A nanobody against an archaeal L7Ae family protein

A phenylalanine, set beside a proline in a loop, was the landmark of this site on a ribosomal L7Ae/L30e/S12e/Gadd45 family protein from the DPANN group. The site also took in a helix bearing two glutamates and an isoleucine, and another bearing a threonine and an arginine. The structures and binding effects described here, however believable, were computed rather than measured.

Target sequence: MSVEDLKKIINENIIIGTDRVIKGLKNNKIKKVFLASNCKKQTKEDILHYAKLGKIQVVELNIPNEEVGIVCKKPFSISVIGY

Starting nanobody: QVQLVETGGGLVQPGGSLRLSCTASGFTSDRVYSNWVRQAPGKGLEWLSGILEKYDYPYYADSVKGRFTISRDNAKNTLYLQMNSLQPDDTAVYFCAKSDAGSEYSENILALIKYWGQGTQVTVSS

Folding the sequences together gives this model.
Amino acid sequence: MSVEDLKKIINENIIIGTDRVIKGLKNNKIKKVFLASNCKKQTKEDILHYAKLGKIQVVELNIPNEEVGIVCKKPFSISVIGY
Amino acid sequence: QVQLVETGGGLVQPGGSLRLSCTASGFTSDRVYSNWVRQAPGKGLEWLSGILEKYDYPYYADSVKGRFTISRDNAKNTLYLQMNSLQPDDTAVYFCAKSDAGSEYSENILALIKYWGQGTQVTVSS
Repeated sequence: MSVEDLKKIINENIIIGTDRVIKGLKNNKIKKVFLASNCKKQTKEDILHYAKLGKIQVVELNIPNEEVGIVCKKPFSISVIGY
Repeated sequence: QVQLVETGGGLVQPGGSLRLSCTASGFTSDRVYSNWVRQAPGKGLEWLSGILEKYDYPYYADSVKGRFTISRDNAKNTLYLQMNSLQPDDTAVYFCAKSDAGSEYSENILALIKYWGQGTQVTVSS
């Protein structure tokens, strides 16, 4: 289910990467966040902190960041995605 | 000491083929993307192809899809680029390049590369 939600938005203007997603959360530019299953603990805690402040949904995927990269058709691993 | 060494470059006629090789040593990570990048005379760097080593999953730039094939020989720790139907505008220095696994911060593939080979010249000319 969660990966299916990600697949629905990959052709839209998604934001990739922890720093960029955190900036987007701080600026109210993000509606939803996806995290890879092997996202680092500190990264997850930071994302959850800013998402809670903005009441933004955080979806924890059941696939690792390498597979998130494959789903997004990117030649690099992806731990954090904003929409 | 990490090292990437490219071989297989040279002069080829238009329509011809070359196979580039890149031998890697000194790397300890299992979660690595290996890449081919080129720089044509007077131009910037162009990412061509990459492979996620753990899954043996290849990626290609649209400009080379169908003509170039990336592959690996795990036993020899060697990355390959098979280049077919070469044309004069494929003339460039070709680099083998690697990024560490777990990079999370960029949409620019070139910005994620931490290790570069010295490059091998490919010249396509009659």

Numbering runs sequentially along each chain, not by an antibody scheme. In the starting model, the binder's Y33, W47, Y59, I109 and L112 gathered around the target's P75 and F76. Binder R31, L52, Y55 and Y57 faced the target helix carrying E66, E67 and I70, while binder Y105 and E107 reached target I16, T18 and R20. Each mutant was made from, and compared with, the best design so far, called the baseline.

The predicted verdict on Y55H+Y105I was reduced binding. In CDR2, Y55 had hydrogen-bonded to target E67 and rested against I70, while Y105 in CDR3 had touched target T18. The mutant could not be placed reliably, so its contacts were unknown, and the starting design remained the baseline.

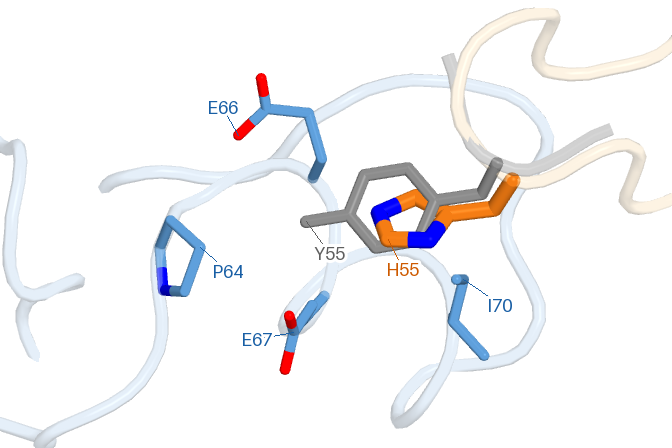
Y55H beside target E66, E67 and I70, with the old side chain gray, the new one orange and target residues blue. Here and below, any dashes link polar atoms that lie close in one sampled model; the text follows the consensus of the predictions, so the two can differ.

Introduced into the binder, Y59D+E107Y gave a predicted affinity that was severely compromised. Y59 in CDR2 had lain along target K73, K74 and P75, hydrogen-bonding to the K74 backbone, and E107 in CDR3 had formed a salt bridge with target R20. No dependable model of the complex emerged, and losing either interaction could have mattered.

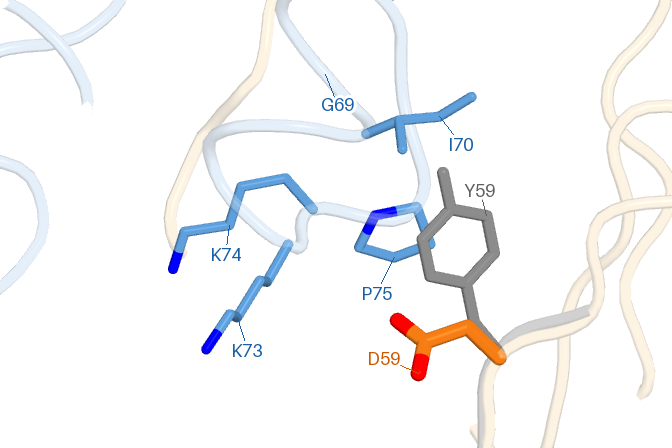
Y59D, laid onto the earlier design's pose, near target K73, K74 and P75.

Computed for K54R+E107G was tighter binding to the target. Where K54 had made no lasting contact, R54 paired with target E66. Glycine gave up the salt bridge to target R20, but binder E104 gained a hydrogen bond to the target's T18 backbone as binder Y105 left that threonine. Binder Y33 also gained a bond to target S77, and binder A101 met target E66. Glycine may have let CDR3 resettle, though neither swap was tested alone. Both entered the baseline.

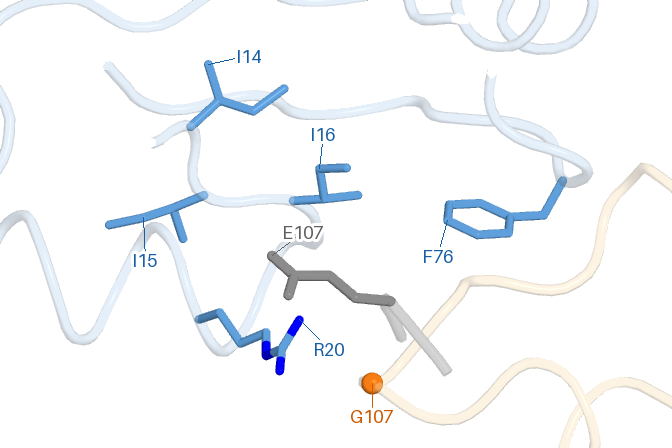
E107G near target I16, R20 and F76.

For E104H+Y105F, the modelled verdict was reduced binding. Histidine still touched target T18 but lacked the glutamate's hydrogen bonds to its backbone and side chain. Phenylalanine kept the tyrosine's contact with target F76 and lost that with I16. A carboxylate probably suited this helix end better, although either swap could have been responsible.

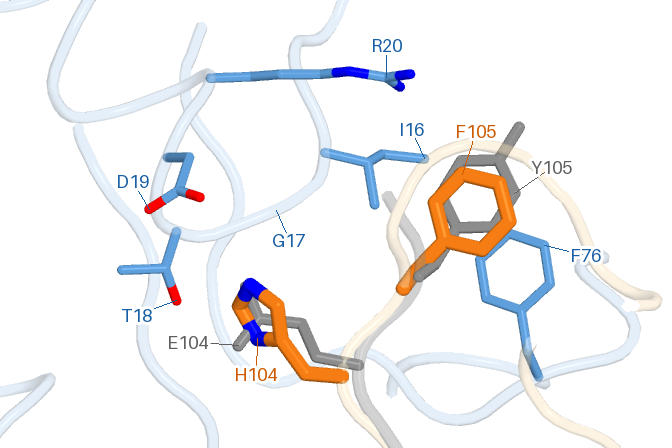
E104H+Y105F with target I16, G17, T18 and F76.

With Y59A+S103T in the binder, the expected affinity fell sharply. S103 had only grazed target S77, whereas Y59 had covered the target loop from K73 to P75. Removal of the ring seemed the likelier cause, but the mutant's placement was too uncertain to show it.

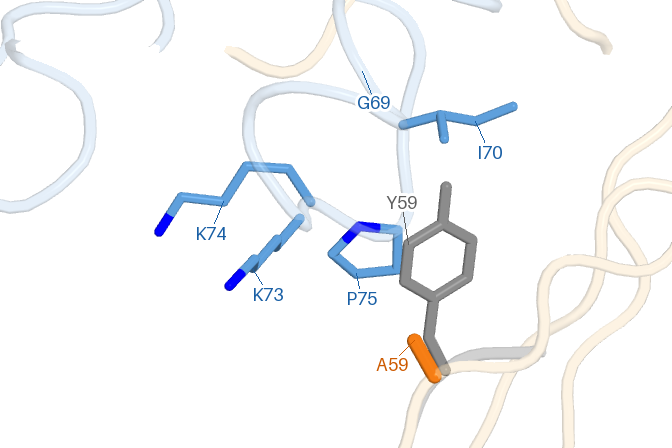
Y59A, superimposed on the earlier design's pose, near target K73, K74 and P75.

The computation for G102N gave tighter binding. The CDR3 glycine had no stable partner, and asparagine merely brushed target N65, while binder Y33 settled against target S77. These small changes did not clearly explain the gain. N102 was carried forward.

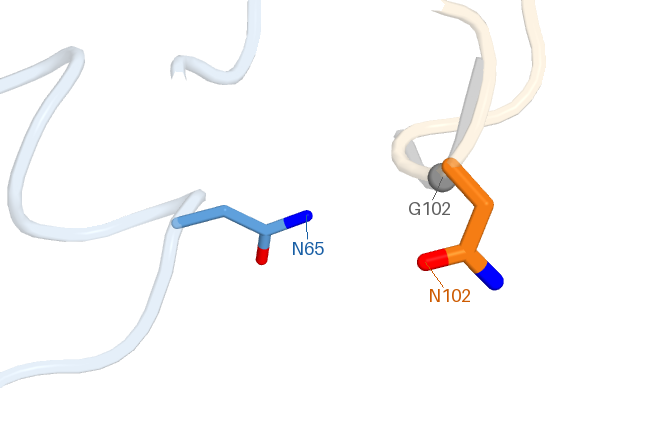
G102N next to target N65.

The predicted verdict on Y57N+G107D was greatly reduced binding. Asparagine kept little of the CDR2 tyrosine's contact with target I70. Aspartate restored a salt bridge to target R20, yet binder E104 lost its packing against target G17 and T18 and its bond to the T18 backbone. The ion pair apparently could not repay these losses.

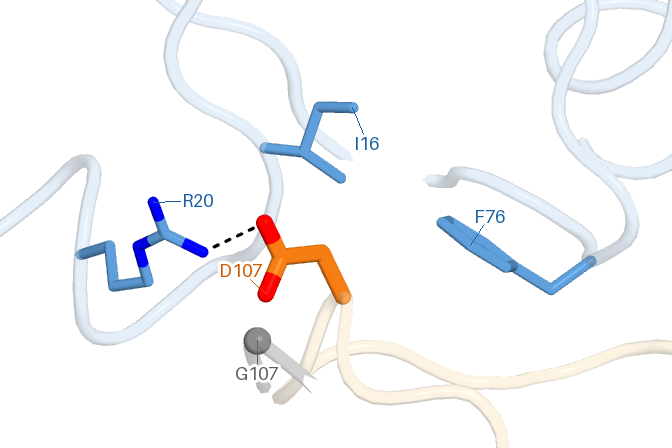
G107D with target I16, R20 and F76.

Introduced alone, G107Y compromised the computed affinity. Where glycine had scarcely reached the target, tyrosine lay against its I16, G17, R20 and F76 and hydrogen-bonded to the I16 backbone. Binder E104, however, lost its hydrogen bonds to target T18. As with aspartate, a side chain here seemed to compete with a more valuable interaction next door.

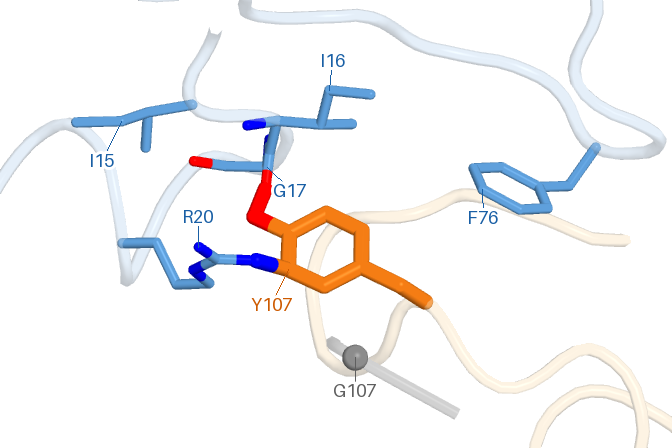
G107Y among target I16, G17, R20 and F76.

Computed for A101H was weaker binding to the target. This CDR3 position kept its contact with target E66 and its main-chain bond to S77, and added another to N65. Elsewhere, binder R31 lost a hydrogen bond to target N65, binder Y33 lost one to the target's F76 backbone, and binder Y55 left target E66. The imidazole may have crowded its neighbours.

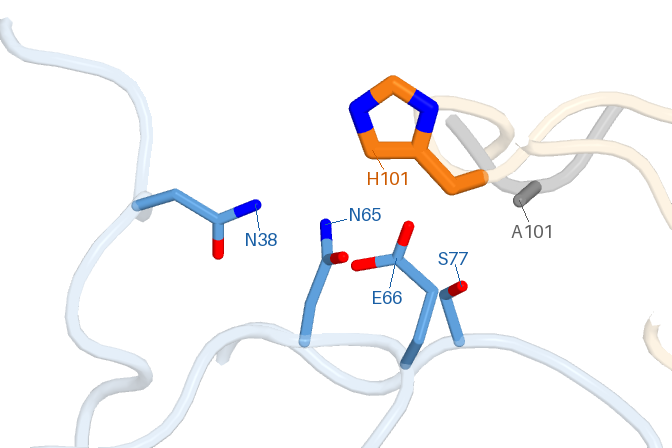
A101H near target N65, E66 and S77.

The modelled verdict on V32Y+A101V was improved binding. Valine made the same contacts as histidine had, and binder R31 again lost target N65, but binder Y33 and Y55 kept their hold. Position 32 in CDR1 made no persistent target contact before or after. A compact branched side chain may have fitted better at 101, or Y32 may have helped indirectly. Both swaps joined the baseline.

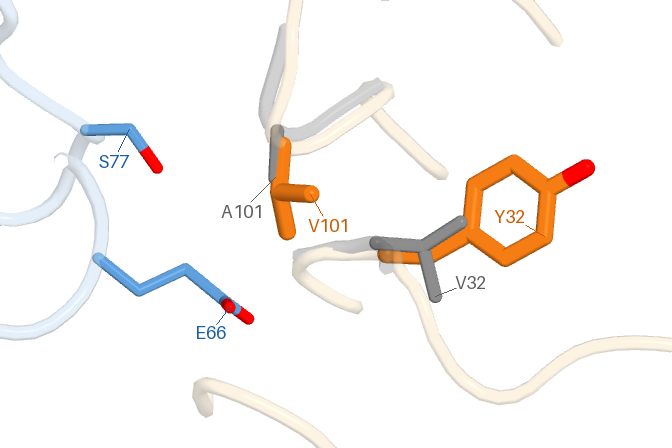
V32Y+A101V with target E66 and S77.

Placed in the binder, N102T+E104L left the predicted affinity much lower. Position 102 traded a glancing contact with target N65 for one with S77. Leucine, whose side chain cannot hydrogen-bond, kept none of the glutamate's hold on target G17 and T18, which was the more plausible source of the decline.

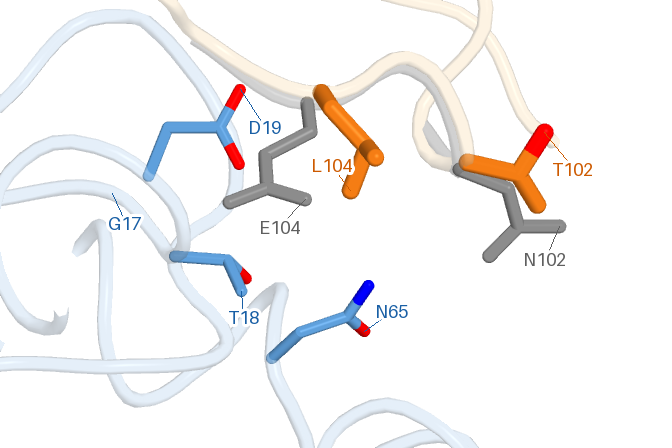
N102T+E104L near target G17, T18 and N65.

Far weaker binding was computed for R31H+Y55N. Histidine lost the CDR1 arginine's salt bridge to target E66. Asparagine only skimmed target I70, where tyrosine had spanned E66, E67 and I70 and bonded to E67. Binder Y33 and V101 also lost hydrogen bonds. Binder R54, whose pairing with target E66 had lapsed in the baseline, resumed it, apparently without making up the difference.

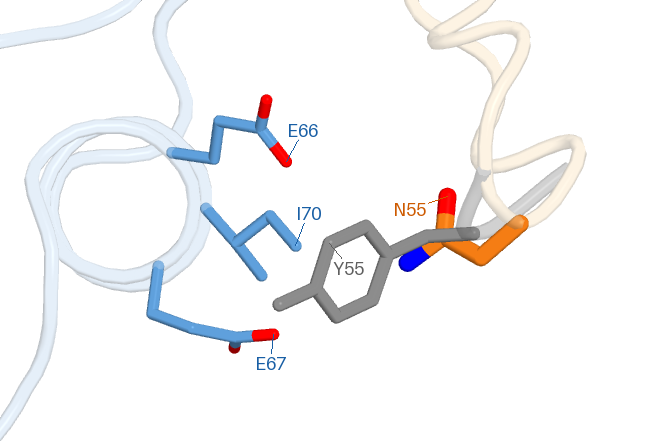
Y55N beside target E66, E67 and I70.

The predicted verdict on S103K was essentially unchanged binding. Serine had no regular partner in this baseline, and lysine just reached target S77, suggesting a position largely open to solvent. The baseline kept its serine.

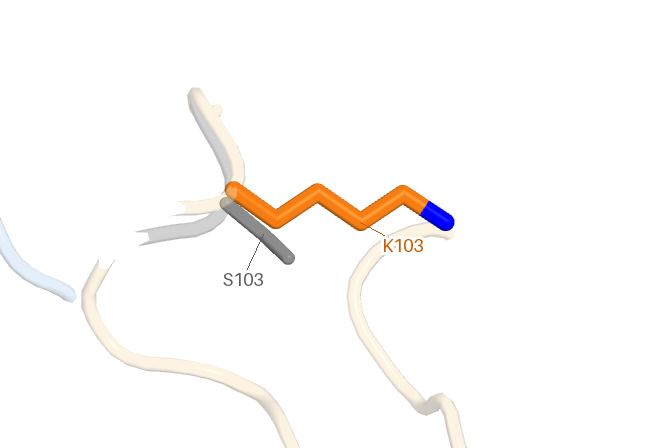
S103K, with no target residue close enough to be drawn.

Introduced together, L52I+Y59L severely compromised the modelled affinity. L52 in CDR2 had rested on target E66 and I70, whereas isoleucine met P75 instead. Leucine at 59 still lay along the target loop but could not bond to its K74 backbone. Binder Y55 also lost target E67, and binder Y33 its bond to the target's F76 backbone. Hydrophobic character seemed insufficient without matching shape and polar groups.

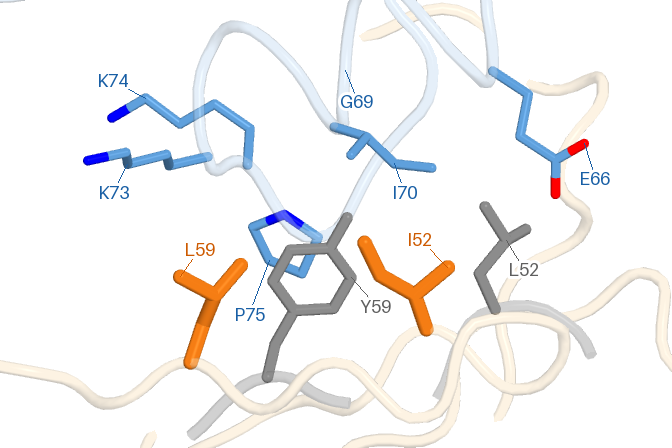
L52I+Y59L with target E66, I70, K74 and P75.

Computed for Y33R+Y55F was much weaker binding. Arginine in CDR1 retained contact with target P75 and F76 and some hydrogen bonding, but lost the tyrosine's packing against S77 and its bond to that backbone. Phenylalanine preserved the packing at 55 without the hydroxyl that had bonded to target E67. Binder I109 left target F76, and binder V101 lost its bond to target N65, so the cost may have been spread widely.

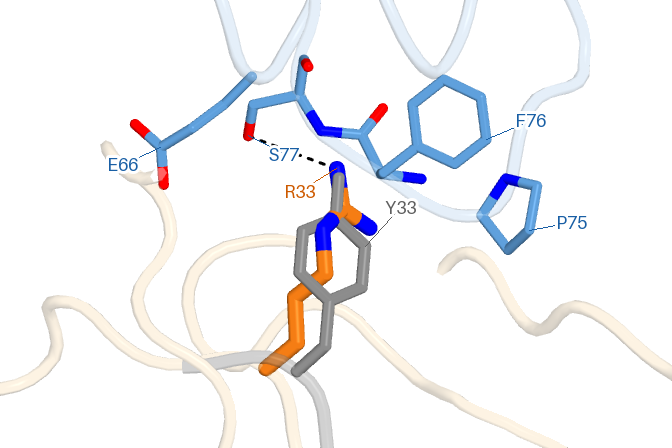
Y33R near target P75, F76 and S77.

On Y33F+Y55L, the predicted verdict was reduced binding. Phenylalanine stayed against target P75 and F76 but forfeited the hydrogen bonds to F76 and S77. Leucine lost target E66 and E67 and hardly reached I70. The milder decline than in the preceding mutant might reflect the ring retained at 33, though both positions differed.

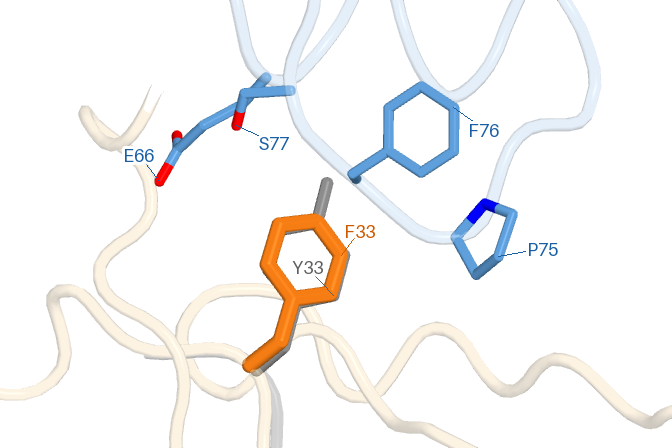
Y33F near target P75, F76 and S77.

Brought into the binder, Y59S+G107A gave a greatly diminished expected affinity. Alanine, like glycine, only grazed target R20. Serine kept a hydroxyl at 59 but made no bond to the target's K74 backbone and little contact with P75, presumably because it lacked the tyrosine's reach.

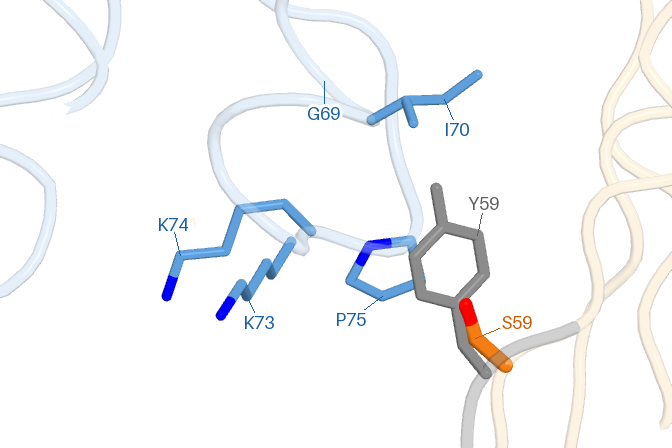
Y59S beside target K73, K74 and P75.

The best design overall carried V32Y+K54R+A101V+G102N+E107G. It was predicted to bind far better than the starting nanobody, with moderate confidence in the modelled interface.

Final nanobody: QVQLVETGGGLVQPGGSLRLSCTASGFTSDRYYSNWVRQAPGKGLEWLSGILERYDYPYYADSVKGRFTISRDNAKNTLYLQMNSLQPDDTAVYFCAKSDVNSEYSGNILALIKYWGQGTQVTVSS

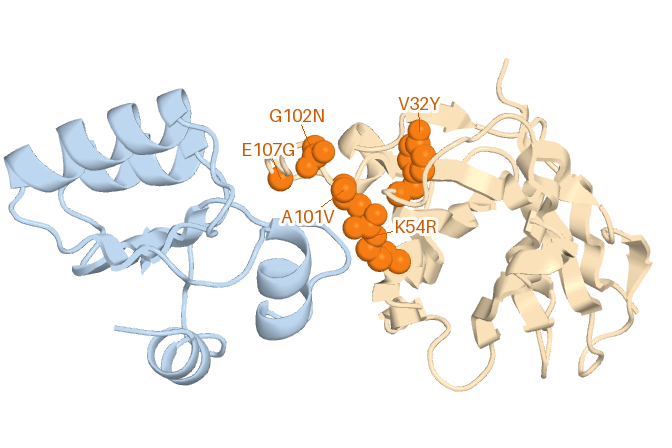
The whole final complex, with the target pale blue, the binder pale orange and side chains that differ from the start as orange spheres.

The predictions favored a binder that surrounded the target's P75 and F76 with aromatic and aliphatic side chains, including W47, Y105, I109 and L112, and covered the target's I70 with L52 and Y57. Binder tyrosines at 33, 55 and 59 appeared to carry much of the interface, each combining ring packing with hydrogen bonding, to target F76 and S77, to E67, and to K74 respectively. Every mutant that replaced one fared worse, although each also contained a second swap. The preferred designs likewise kept binder R31 against target E66, and binder E104 as a hydrogen-bond acceptor for target T18.

Within CDR3, the predictions favored a compact residue such as valine at 101, asparagine at 102 and glycine at 107, while 103 tolerated lysine. They argued against shortening the interface tyrosines or removing their hydroxyls, against histidine at 101, and against side chains at 107 that won new contacts at the expense of the binder's E104.